Side-chain swaps in a minibinder against an HPt domain protein

The target was an HPt domain-containing protein from Azonexaceae, and the sequence used may represent just one domain of it. The site spanned several helices and a loop, with leucines and alanines set among polar side chains.

Target sequence: MSVPHSLDGFDVMGAVERMLGQPLLWWQAVGLFVEHYADWEQSWRGTIGDDAEERKRVHAIRSAAANVGAGRLAETAGALEDLLLGRLAGGQSVVPEDLRQRLGNDFRESWQAAATAWKENRLGPGGSA

Starting binder, a minibinder of 63 residues: MTKKEFIRKIKKILNNEGLSATQRFTALYKVVKELAKQNPGDPRVQRLYRVFKLFYDQLMADQ

The two are predicted to dock like this:
């Protein structure tokens, strides 16, 4: 099984360390990130207007991104989650439109990098040694 | 379970070509969960468990 040592936009060494130093475990988490979050952006945008539901989606991607090493995505999702939690606690803060735009951009960039690597580094018919 | 035994179990699951992706991750999650139960005071093991539980819970919500 071939596991990449680097991935554009990801802190691979930090993510692997959080997984007991096991690159194989990190790589399986990347695969699930690719497969189970492929439609996350559409799902998330459908919740805008419902702070509780939006916060749940944003929390999910924040946690997944942090764990696989997509630090920028995790930071942007964290900023949005914090605003939503403040609103749910009774605050009147307004979510800036550019924050949601940045979150969508960060998701697409991170997901596409992971998806490309996952597809290119899976064993194919002639890839077995 | 020792660290060597844990790694051996993980590799055996990954080498089982009869498992679907969902079955494979479910099997991996169960081994990680067992390790976490045996090591409640080990922050590195608990962190691994939190990572795997996040993905497992999302996987089950999608089924």
């Amino acid at each position: 099984m071939s596991v990449p040592h680097s991935l554009d936009g990801f802190d691979v060494m930090g993510a692997v360390e959080r997984m007991l130093g096991q690159p194989l475990l990190w790589w399986q988490a990347v695969g699930l990130f690719v497969e189970h979050y492929a439609d996350w952006e559409q799902s998330w945008r459908g919740t805008i207007g419902d702070d509780a539901e939006e916060r749940k989606r944003v929390h999910a991607i924040r946690s997944a991104a942090a764990n696989v090493g997509a630090g920028r995505l995790a930071e942007t999702a964290g900023a949005l989650e914090d605003l939503l939690l403040g609103r749910l606690a009774g605050g009147q803060s307004v979510v800036p439109e550019d924050l949601r735009q940045r979150l969508g951009n960060d998701f697409r960039e991170s997901w596409q990098a992971a998806a490309t690597a996952w597809k290119e580094n899976r064993l194919g018919p002639g890839g077995s040694a | 379970m020792t660290k060597k035994e844990f790694i051996r179990k993980i590799k055996k699951i990954l080498n089982n070509e009869g498992l679907s992706a969902t079955q494979r991750f479910t099997a991996l999650y169960k081994v990680v969960k067992e390790l976490a139960k045996q090591n409640p005071g080990d922050p590195r093991v608990q962190r691994l468990y939190r990572v795997f539980k996040l993905f497992y819970d999302q996987l089950m919500a999608d089924q």

All structures and binding outcomes here were computed, the outcomes from a model's assessment of the interface, and none was measured.

At the start, the binder's first helix lay against target Q22, L24, L25 and Q28, and its second met Q28 and L32. The third ran from target R18, M19 and L20 across to H36, Y37 and the helix carrying A64. Each round was compared with the incumbent, the best design up to that point.

Round 1 made the swap L48→F in the binder's third helix, and predicted affinity was lower. The ring touched target M19, L20 and L25, as leucine had, but binder R47 lost target R18 and binder V51 lost target N67. The extra bulk may have nudged the helix outward.

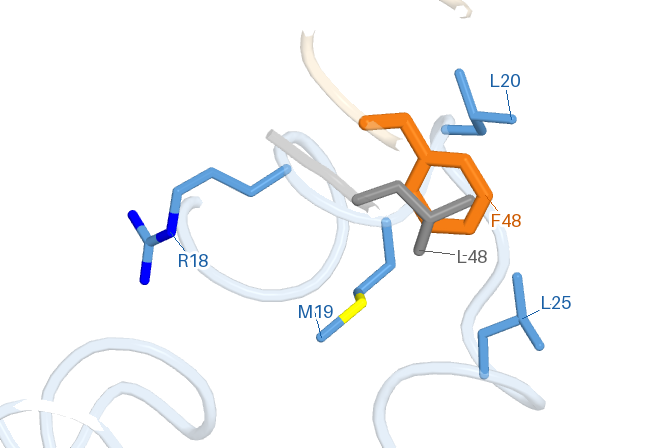
Binder L48→F, with the old side chain in gray, the new one in orange, and target R18, M19, L20 and L25 in blue. Here and below, any dashes link polar atoms that lie close in one sampled model; the text counts only contacts that most of the models share.

In round 2, F25→L in the second helix brought a predicted loss. Both side chains rested on target L32, so the partner was unchanged. Leucine probably covered that hydrophobic surface less fully than the broad ring did.

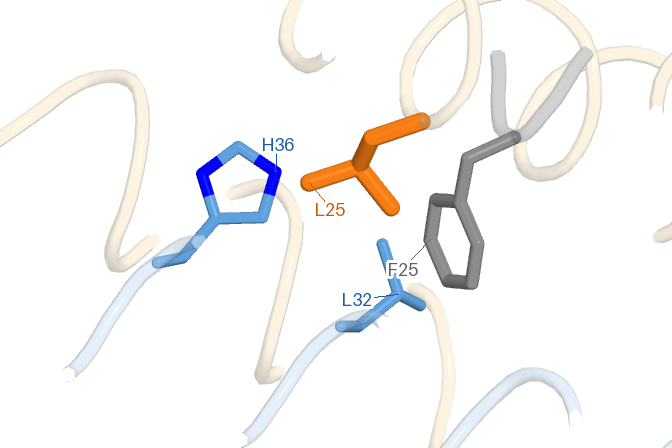
Binder F25→L beside target L32 and H36.

Round 3 tried I7→V in the first helix and left predicted affinity about the same. Isoleucine had leaned on target Q22, whereas valine, one carbon smaller, only grazed it. That contact apparently contributed little, and the starting design remained the incumbent.

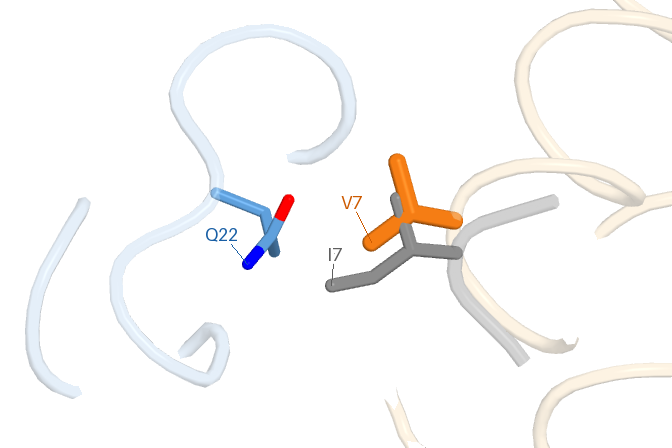
Binder I7→V next to target Q22.

Round 4 paired F25→W with L59→F, for a predicted loss. Tryptophan kept target L32 and also reached Q28 and A29. In the third helix, binder L59 had sat against target H36, but its replacement only brushed H36 and L32. Either swap could have been responsible, and the wider reach of tryptophan did not make the pair an improvement.

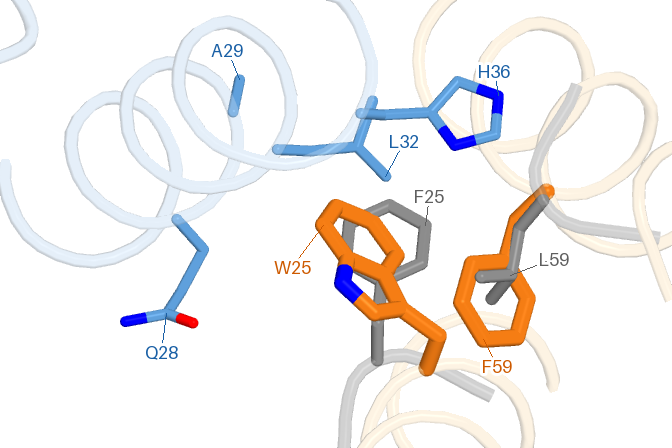
Binder F25→W and L59→F with target Q28, A29, L32 and H36.

The second-helix swap L28→I, in round 5, made no appreciable difference to predicted binding and was not kept. Isoleucine lay against target Q28 just as leucine had. The two are equal in size, and this spot seemed indifferent to where the side chain branched.

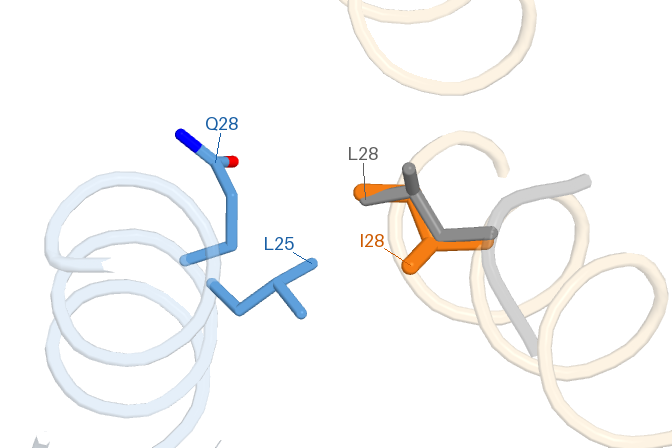
Binder L28→I near target L25 and Q28.

Round 6 combined F25→K and V51→Q, and predicted affinity was far lower. The original residues had touched target L32 and N67, respectively, but the variant could not be placed on the target with confidence. Putting a charge against a leucine is a plausible cause, although the glutamine's share could not be separated.

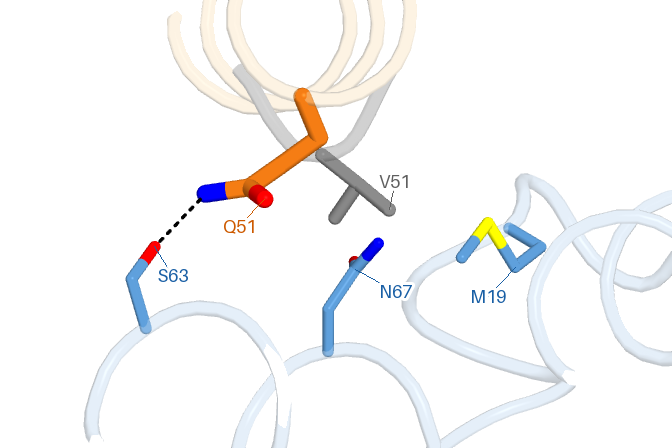
Binder V51→Q, one of the paired swaps, with target M19, S63 and N67.

In round 7, F55→Y and D62→N together lowered predicted affinity. Binder F55, in the third helix, had nestled among target A29, L32, Y37, A64 and V68. Tyrosine gave up Y37 and V68, reached N67 and hydrogen-bonded to the backbone of A64, while binder Q58 gained a hydrogen bond to target Y37. Position 62 skimmed target H36 either way. The new bonds may not have repaid the cost of burying a hydroxyl, but neither swap was tested alone.

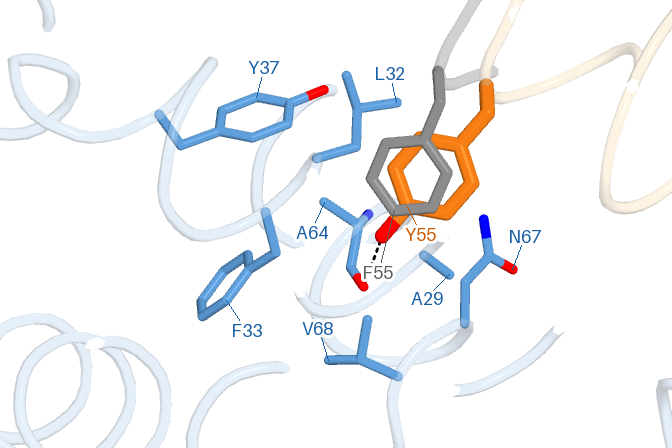
Binder F55→Y among target A29, L32, Y37, A64, N67 and V68.

Round 8 introduced R47→F in the third helix, and the result was a predicted loss. Both residues lay against target R18. Elsewhere, binder R44 gained target L20 and binder Q58 hydrogen-bonded to target Y37. Removing an arginine from beside another might have seemed helpful, and the contacts did not explain the outcome.

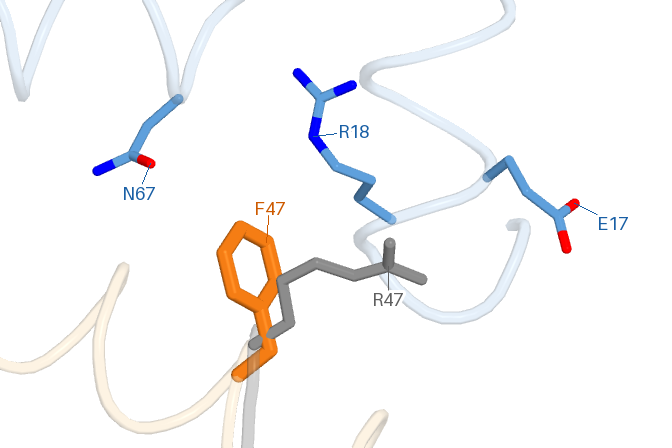
Binder R47→F with target E17, R18 and N67.

Round 9 joined F6→Y with L48→Y and produced a large predicted loss. Binder F6 and L48 had both touched target L25, with L48 also covering M19 and L20. No reliable bound arrangement emerged for the variant. Hydroxyls may have been unwelcome on this greasy patch, and round 1 had already suggested that a ring fitted poorly at position 48.

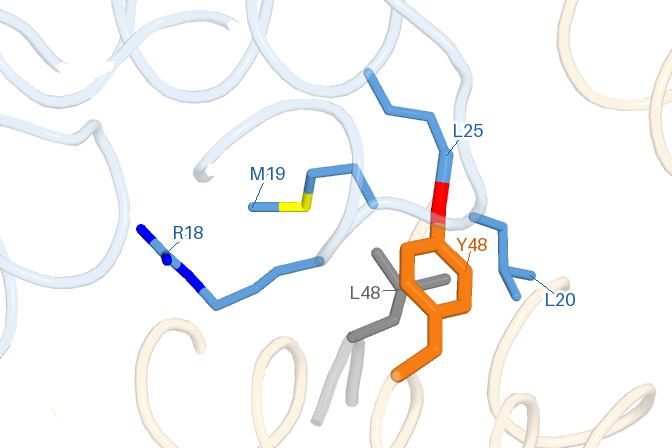
Binder L48→Y facing target R18, M19, L20 and L25.

In round 10, L48→F came with L54→M, and predicted affinity was lower than the incumbent's. Position 48 kept target M19, L20 and L25, and position 54 kept target S63, but binder R47 now sat close to the like charge of target R18. Since L48→F had also lost alone, the simplest reading was that methionine failed to rescue it.

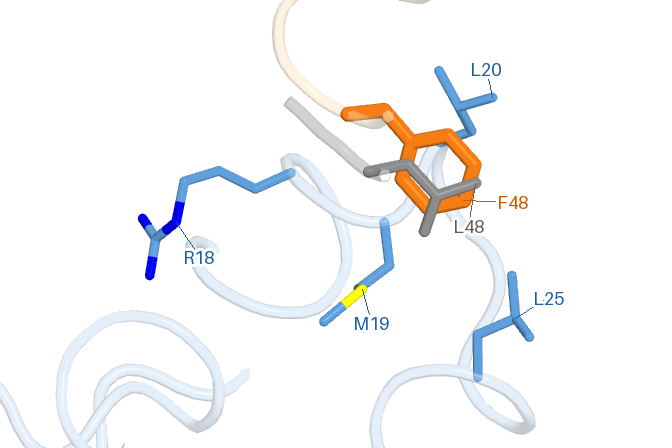
Binder L48→F alongside target R18, M19, L20 and L25.

With I10→F in round 11, predicted affinity fell steeply. Isoleucine had reached from the first helix to target L25, while the variant had no trustworthy placement from which to read contacts. The ring was perhaps too large for the space between the binder's helices and that leucine.

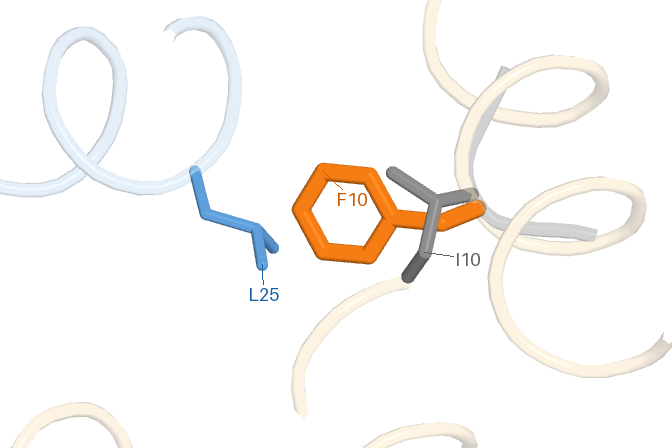
Binder I10→F beside target L25.

Round 12 tested Q58→M in the third helix, and predicted affinity held about level. Glutamine had only skirted target Y37 and A60. Methionine settled against A60, and a backbone hydrogen bond linked it to target H36. These closer contacts brought no clear benefit, so the starting design was still the incumbent.

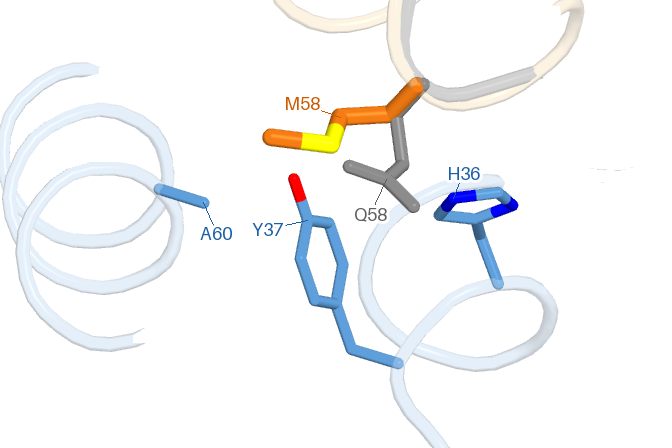
Binder Q58→M with target H36, Y37 and A60.

Round 13 made the swap L14→A in the first helix, for a large predicted gain. Alanine still touched target L24 and Q28. Binder A21 gained a backbone hydrogen bond to target E35 and binder L28 reached target L25, while binder I7 eased off target Q22. Such scattered changes suggested that leucine had been propping the surfaces apart, and that trimming it let the binder settle. This variant became the incumbent.

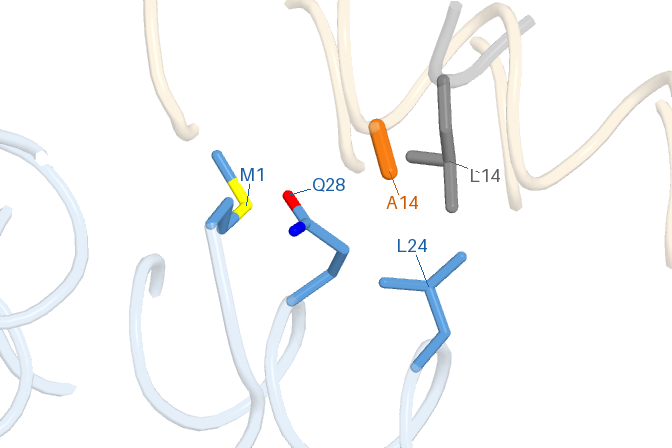
Binder L14→A near target M1, L24 and Q28.

In round 14, F52→Y in the third helix raised predicted affinity. The ring stayed against target L25 and now also hydrogen-bonded to that residue's backbone. Binder A21 gained target G31, and binder T22 gained target L32 and a backbone hydrogen bond to E35, though binder L28 lost target L25. The hydroxyl probably paid its way by finding a partner without displacing the ring. The swap was carried forward with L14→A.

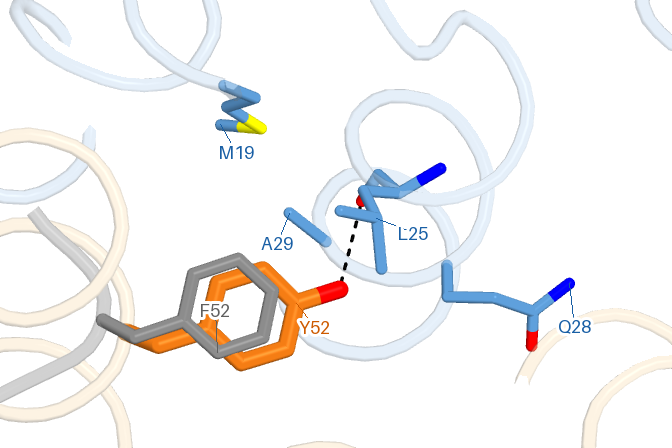
Binder F52→Y with target M19, L25, Q28 and A29.

Round 15 tried I7→L on the new incumbent, with essentially no change in predicted affinity. Leucine restored close contact with target Q22, which isoleucine by then hardly reached, but binder K11 lost target L24. As in round 3, position 7 seemed tolerant of similar side chains, and isoleucine stayed.

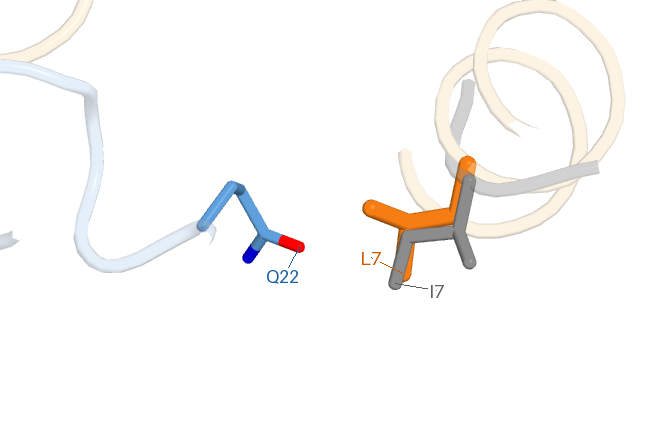
Binder I7→L next to target Q22.

The swap in round 16, T22→I in the second helix, also left predicted affinity roughly where it was. Threonine had touched target L32 and hydrogen-bonded to E35 through both side chain and backbone. Isoleucine lost those bonds and only grazed L32. Binder A21 lost target G31, while binder I10 gained target Q22. The bonds may have been worth little because water competes for such groups. Threonine was retained.

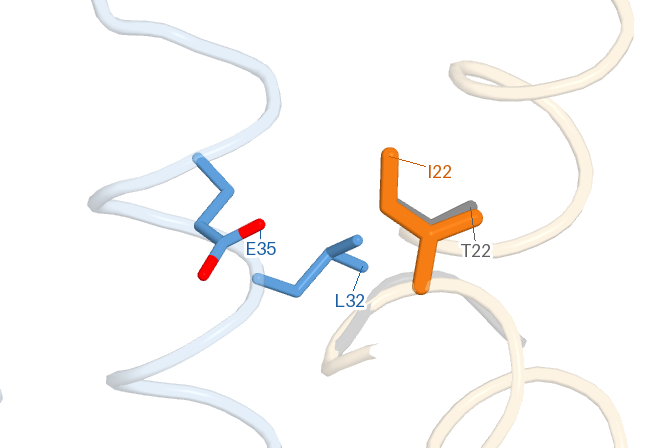
Binder T22→I beside target L32 and E35.

Round 17 combined L54→D and F55→L in the third helix, and predicted affinity was higher. Binder L54 had rested on target S63, whereas aspartate only brushed S63 and N67. At position 55, leucine kept target A64 and N67 but relinquished A29, L32 and V68. A smaller side chain may have seated the helix more comfortably, or aspartate may have suited a partly exposed spot. Neither could be credited alone, and both entered the incumbent.

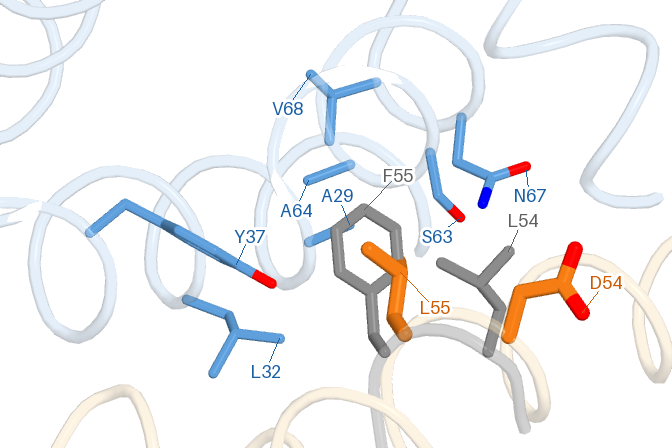
Binder L54→D and F55→L with target A29, L32, Y37, S63, A64, N67 and V68.

Round 18 tested N15→M in the first helix, and predicted binding was about unchanged. Asparagine had scarcely reached target M1, and methionine found no consistent partner. The position seemed peripheral to the interface, and the swap was dropped.

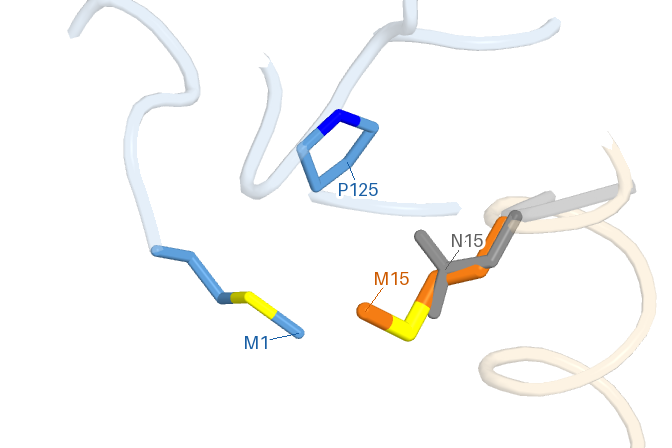
Binder N15→M with target M1 and P125.

The best design overall was the incumbent from round 17, which carried L14→A, F52→Y, L54→D and F55→L. Its predicted affinity was far higher than that of the starting design, and its interface was modelled with confidence.

Final sequence: MTKKEFIRKIKKIANNEGLSATQRFTALYKVVKELAKQNPGDPRVQRLYRVYKDLYDQLMADQ

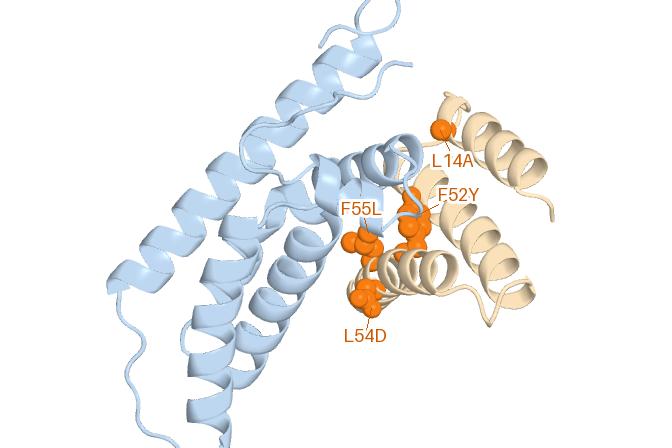
The whole final complex, with the target in pale blue, the binder in pale orange and the side chains that differ from the start as orange spheres.

Taken together, the predictions favored a closely fitted hydrophobic center, with binder F6, I10, L48 and Y52 gathered around target L25, and L48 also covering target M19 and L20. They preferred a small residue at binder position 14, facing target L24 and Q28, and phenylalanine at 25, against target L32. At 52 they favored tyrosine, whose hydroxyl could reach the target backbone. Aspartate at 54 and leucine at 55 were favored as a pair, and arginine did better than phenylalanine at 47. Hydrogen bonds from binder S20, A21 and T22 to target E35, from R24 to target Q28 and from D62 to target H36 bordered this center, although those of T22 appeared dispensable. Binder positions 7, 15, 28 and 58 tolerated the swaps tried.

The predictions argued against aromatic bulk at binder positions 10 and 48, and against leucine at 14 or 25. Lysine or tryptophan at 25, tyrosine at 6 or 55, glutamine at 51 and phenylalanine at 59 also deserved caution, though each was seen only in a paired swap. On this target, a side chain sized to its space seemed to matter more for predicted affinity than added contacts did.